User: The target is bacterial Nodulation protein L.

Target sequence: MPSDDRTRTIPRGTPESAAMSANVKRAMAITATLNRLTYEDADEVRTLFSDLIGKPVDDSFLLIPPFYTANGLDIRVGRNVFVNQNCTFYDLGGLDIGDDVMIGPNVSLITTGHPVEPSQRRAFVVAKPIVIERNVWIAAGATVIGGVTVGENSVVAAGAVVTKDVPPNALVAGNPARLIRAIGD

Starting minibinder: GKPLKISDKLSVSFEVVGDVATIYDYNEDGDVVLKFIFDADVDKRYYFYNGEEVSKEEFFKLFRELPR

Backbone model:
């Protein structure tokens, strides 16, 4: 059954693989320019990031370069999103970032991978979506892998490696990340 | 644990029993409206709305729609 139909599989030697390679070159060109800027260049940063993701971001979006991606075109960001420096978003599986999300420095949101089976490893790129719901804080140095939804208001602690869904209003920490407690007033 | 307020109309609690962690979301009447279960022993997640199991996608959609 196609219950995991959110998985994108890109076999080697296909038109999709060729398009993926072209998108890498495009992304590298844009990020090379973006990464010469500072957060004081906020309007230009927003313009270049809008070009990178193929959709406009609004004036509430703030990103501190440097920023890295191998694609960009599968990134969507909501309103009032902050992305700190040195983040890497590998978005081929789809990367959805909700309103009011704060992303700390050195965060990796990685939708892509390869089969773990040695005979298949070079045959495919495999990607699953990441969804970061509204008002989430992903703290410094954390990693989120493909297939994960991080629920509304939750906090991913510094250095955590999130391999499974995080429910709303939860603090998760560690590698692999575990539920630590509920977050509320 | 004891419910913590998220907003005027929502509260949350958390419990761990063995390898199973559960988050409960409560409406203003104190009823559990959403429940998330993480069972680390079998590496599975379960999602419930008003006691009925729902898909991951429906769970997150329903949470977004809750009154605050």

Model: All structures and outcomes here are computed predictions, not measurements.

User: Binder Ala40 sits in a loop, its contacts unknown because the starting design cannot be placed reliably on the target. Does tyrosine in place of Ala40 leave binding intact?

Model: Yes, and predicted binding improves greatly. Tyr40 lies against target Arg178 and hydrogen-bonds to the backbone of target Leu179. A ring probably supplies an anchor that alanine is too small to offer. This variant becomes the parent sequence.

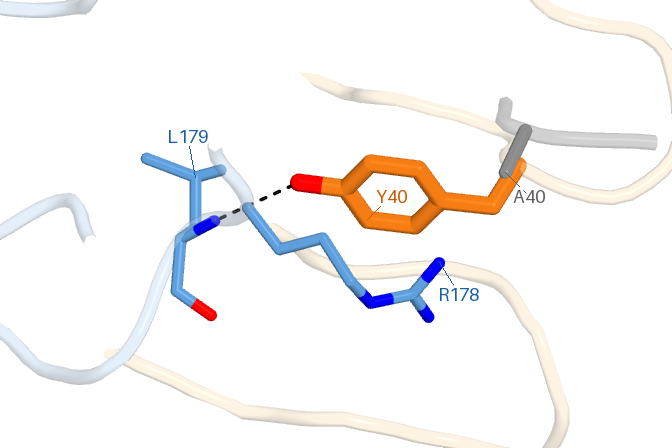
Tyrosine (orange) in place of binder Ala40 (gray), with target Arg178 and Leu179 in blue. Only one of the repeated predictions is pictured each time, with dashes for its possible hydrogen bonds; only those that persist from model to model count as bonds in the text.

User: Asp25, in the binder's third strand, only grazes target Asn169. Would tyrosine in its place hurt the binder's grip?

Model: No, it is predicted to improve it. Tyr25 rests on target Pro168 and hydrogen-bonds to its backbone. Aromatic rings suit proline's nonpolar face, which may outweigh contacts lost elsewhere with target Asp165, Asn169 and Ala182. The substitution is kept.

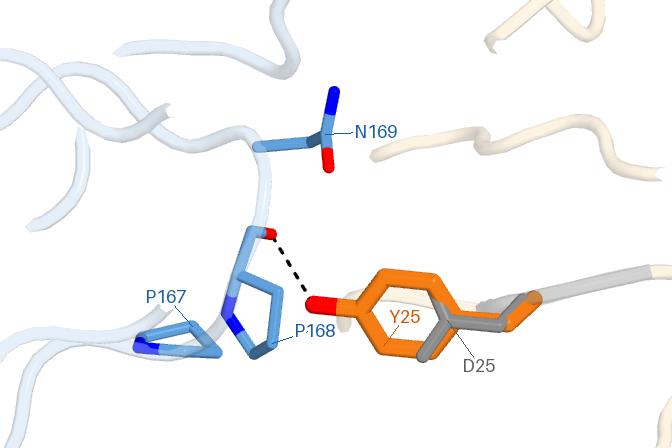
Tyrosine in place of binder Asp25, with target Pro167, Pro168 and Asn169.

User: Binder Phe36, in strand four, touches target Pro167 and Leu179, while binder Tyr47, in strand five, hydrogen-bonds to target Asp165. Would isoleucine in place of Phe36 plus asparagine in place of Tyr47 make the binder better?

Model: Probably not; it looks worse, so the parent sequence stays. Ile36 keeps Pro167 but loses Leu179, and Asn47 makes no lasting contact. Binder Phe38 and Arg45 also shift off target Lys164. Shorter reach may be the problem, but neither substitution can be blamed alone.

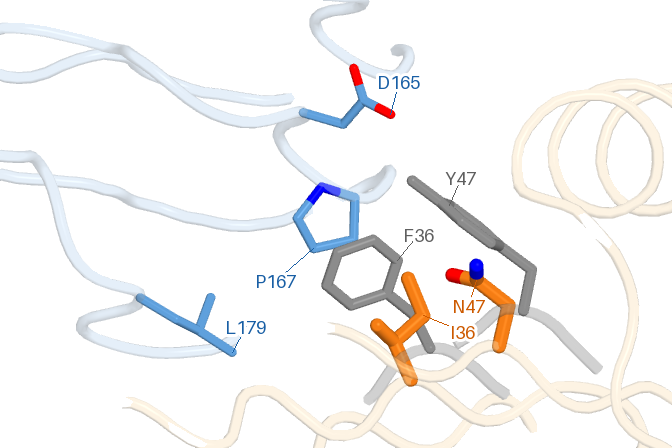
Isoleucine and asparagine in place of binder Phe36 and Tyr47, with target Asp165, Pro167 and Leu179.

User: Binder Phe14, in strand two, spans target Leu179 through Ala182. Phe60, in the binder's helix, covers target Thr149, Gly151, Asp165 and Pro168. Could leucine in place of Phe14 plus valine in place of Phe60 cost some grip?

Model: Yes, the modelled grip loosens, and both are dropped. Leu14 loses only Ala182, whereas Val60 merely brushes target Glu133 and Thr149. That suggests position 60 matters more, though this variant cannot separate them.

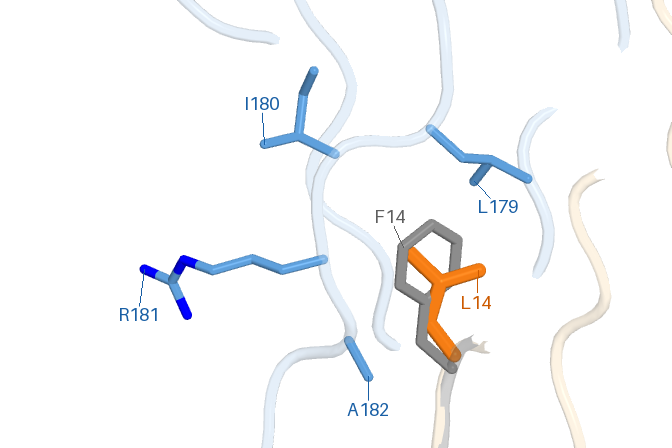
Leucine in place of binder Phe14, with target Leu179, Ile180, Arg181 and Ala182.

User: Does serine in place of Phe60 alone, over that same patch, leave binding intact?

Model: No, it impairs predicted binding. Ser60 just skims target Glu133, and the ring's packing is gone. As with valine, a small side chain seems unable to fill the space between helix and target. Phe60 stays.

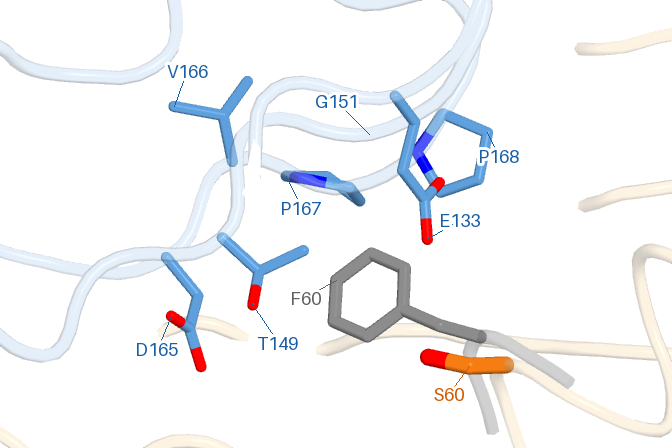
Serine in place of binder Phe60, with target Glu133, Thr149, Gly151 and Asp165 through Pro168.

User: Ser55, in a binder loop, has only glancing contact with target Met1. Would histidine in its place hurt the grip?

Model: No, binding is expected to hold steady. His55 finds no stable partner, so this position probably contributes little. The parent sequence is unchanged.

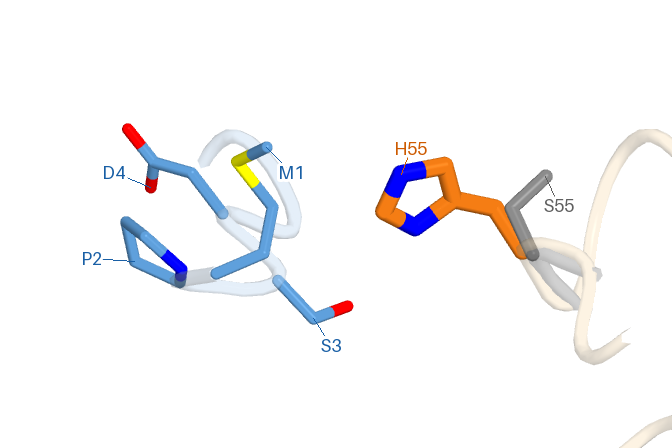
Histidine in place of binder Ser55, with target Met1 through Asp4.

User: Glu57, in the binder's helix, lightly touches target Ser3 and Arg6. Would arginine in its place make the binder better?

Model: Probably not; it looks unchanged and is not kept. Arg57 only grazes target Asp4, while binder Lys56 gains a hydrogen bond to target Thr149. Charge seems to matter little at this edge.

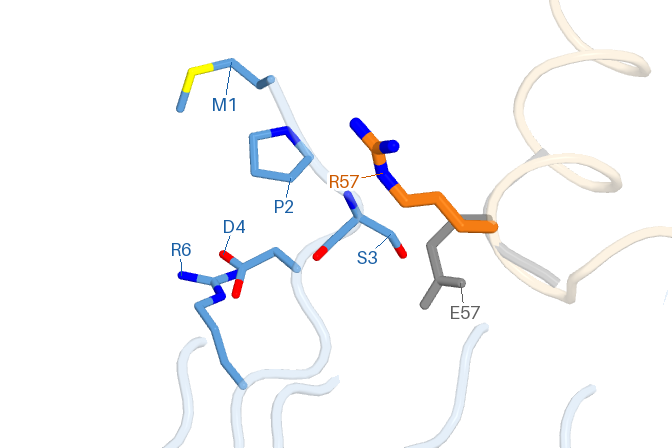
Arginine in place of binder Glu57, with target Met1 through Asp4 and Arg6.

User: Ile6, in the binder's first strand, sits against target Asn169. Could asparagine in its place cost some grip?

Model: Yes, the predicted grip loosens, even though Asn6 hydrogen-bonds to Asn169, binder Ser7 bonds to target Asp185, and binder Leu4 meets target Ile183. These contacts do not explain the decline. Perhaps the polar bonds fail to repay the cost of shedding water. Ile6 stays.

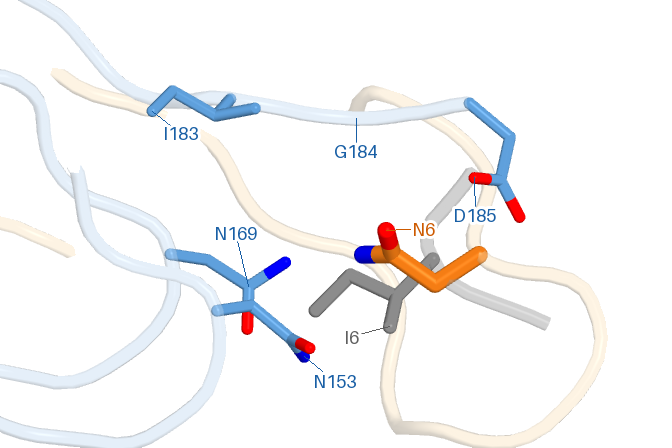
Asparagine in place of binder Ile6, with target Asn153, Asn169 and Ile183 through Asp185.

User: Pro3, in the binder's opening loop, has no consistent target contact. Does tyrosine in its place leave binding intact?

Model: Yes, predicted binding is essentially untouched. Binder Leu4 picks up target Ile183, but Tyr3 engages nothing, probably because it lies too far away. It is not carried forward.

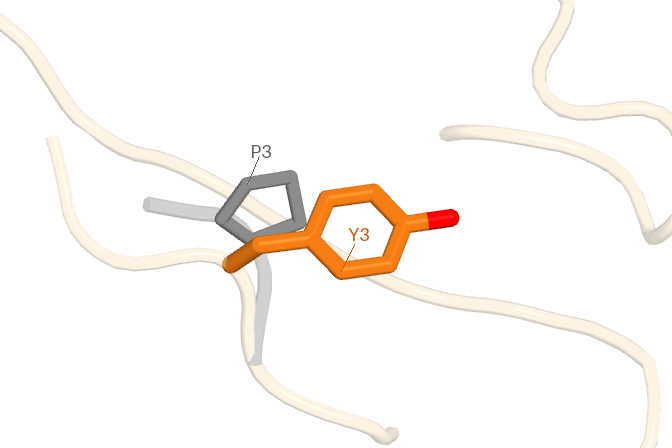
Tyrosine in place of binder Pro3, with no target residue near enough to show.

User: Binder Ile23, in strand three, contacts target Pro167 and Ala170. Binder Arg45, in strand five, leans on target Lys164 and forms a salt bridge with Asp165 beside it. Would leucine in place of Ile23 plus valine in place of Arg45 hurt the grip?

Model: No, it would improve the computed grip, and this variant becomes the parent sequence. Leu23 keeps the old contacts and adds target Leu179, while Val45 retains Lys164 without the salt bridge. Binder Phe36, Phe38 and Lys56 gain contacts with target Asp165, Leu179 and Thr149, respectively. The sheet's nonpolar face may fit more snugly, but neither substitution earns the credit alone.

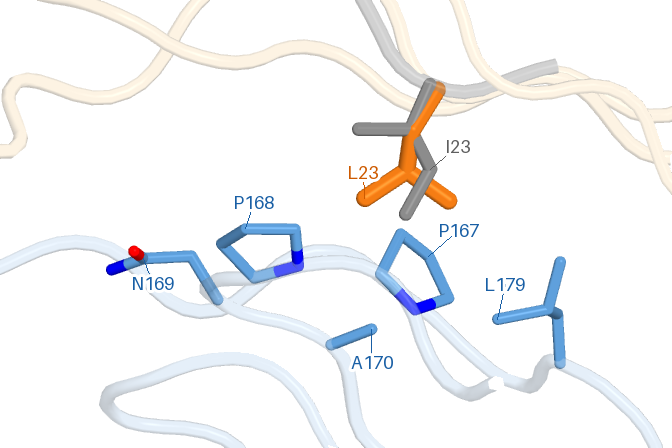
Leucine in place of binder Ile23, with target Pro167 through Ala170 and Leu179.

User: Binder Phe36 now lies against target Asp165, Pro167 and Leu179. Would tryptophan in its place make the binder better?

Model: Probably not; the prediction is worse. Trp36 trades Leu179 for target Val166, and binder Leu23, Val45 and Phe60 all lose some packing. The larger ring probably crowds its neighbours, and Phe36 stays.

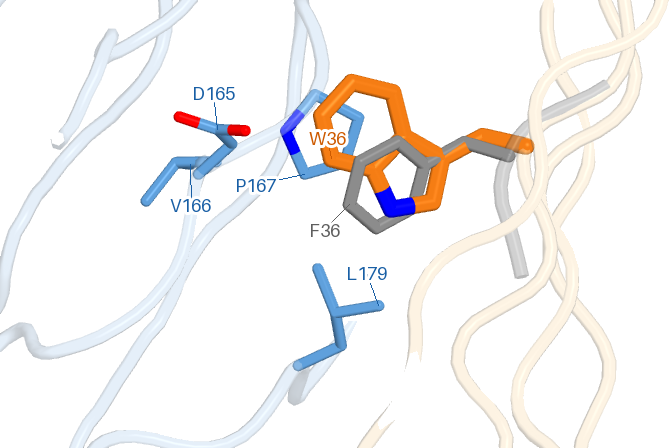
Tryptophan in place of binder Phe36, with target Asp165, Val166, Pro167 and Leu179.

User: The binder's loop residue Tyr40 touches target Arg178 and bonds to the Leu179 backbone. Could histidine in its place cost some grip?

Model: No, the modelled grip stays as before. His40 keeps Arg178 but loses the hydrogen bond, suggesting that a ring is enough. New contacts may also compensate: binder Asp19 forms a salt bridge with Arg178, and binder Asp43 meets target Lys164. The parent sequence keeps tyrosine.

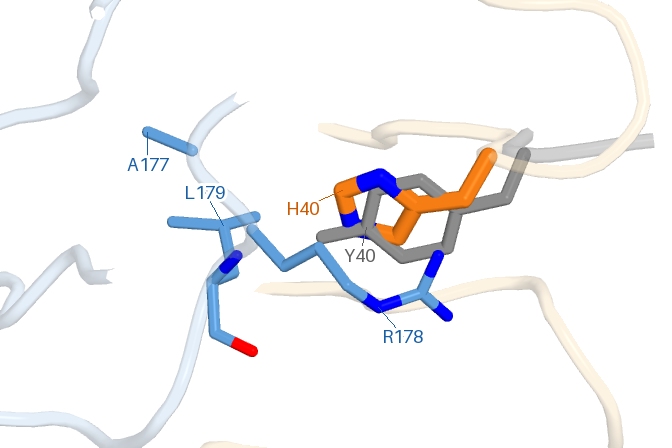
Histidine in place of binder Tyr40, with target Ala177, Arg178 and Leu179.

User: Binder Phe38, in strand four, rests on target Lys164 and Leu179. Does valine in its place leave binding intact?

Model: Yes, the prediction is about the same. Val38 holds only Leu179, while binder Asp43 picks up Lys164. The ring appears dispensable, though without a gain Phe38 stays.

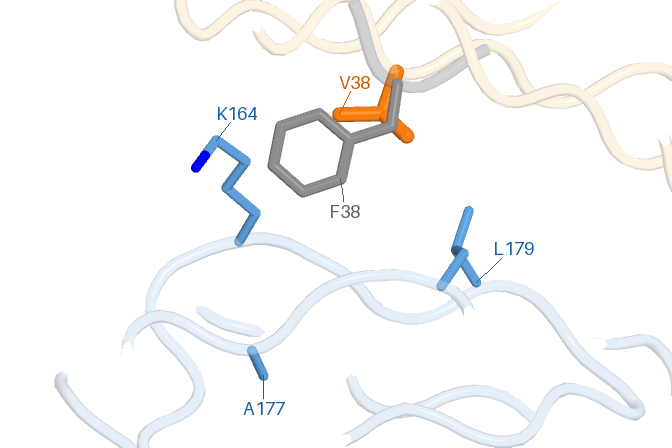
Valine in place of binder Phe38, with target Lys164, Ala177 and Leu179.

User: In the current parent sequence, helix residue Glu57 forms a salt bridge with target Arg6 but sits near the like-charged target Asp4. Would serine in place of Glu57 hurt the grip?

Model: No, predicted binding holds steady. Ser57 has no lasting contact, so losing an attraction and a repulsion together may cancel out. The substitution is not kept.

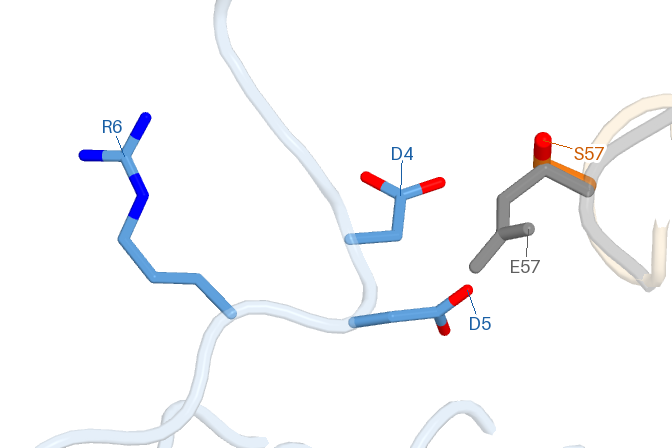
Serine in place of binder Glu57, with target Asp4, Asp5 and Arg6.

User: Would glutamine in place of binder Phe38, which touches target Lys164 and Leu179, make the binder better?

Model: Probably not; it looks unchanged, and Phe38 remains. Gln38 scarcely reaches either residue. Together with valine, this suggests that packing here adds little.

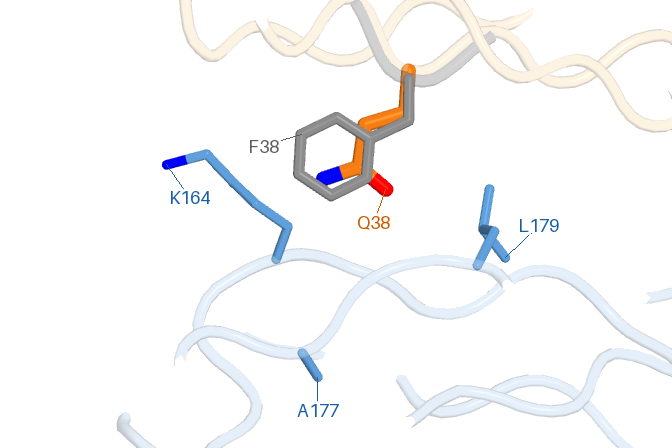
Glutamine in place of binder Phe38, with target Lys164, Ala177 and Leu179.

User: Which variant ranks highest overall?

Model: The one carrying Leu23, Tyr25, Tyr40 and Val45. It is predicted to bind far better than the start, with a confidently modelled interface.

Its sequence: GKPLKISDKLSVSFEVVGDVATLYYYNEDGDVVLKFIFDYDVDKVYYFYNGEEVSKEEFFKLFRELPR

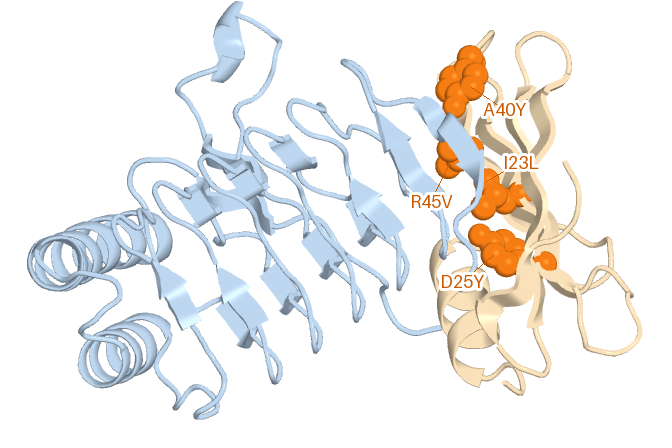
The final complex, with the target pale blue, the binder pale orange and the substituted side chains as orange spheres.

User: What does this target want from a binder?

Model: The predictions favor nonpolar and aromatic side chains covering target Pro167, Pro168 and Arg178 through Ala182. On the binder, that means a ring at 40, either tyrosine or histidine, tyrosine at 25, phenylalanine at 36 and 60, and isoleucine at 6. Leu23 and Val45 are favored as a pair. Phe14's packing and Tyr47's hydrogen bond look worth keeping, though neither is changed on its own.

Binder positions 3, 38, 55 and 57 tolerate the substitutions tried. The predictions disfavor a small residue at 60, tryptophan's bulk at 36, polar asparagine at 6, and shortening 36 and 47 together. Side chains that fit the surface appear to count for more than extra hydrogen bonds or salt bridges.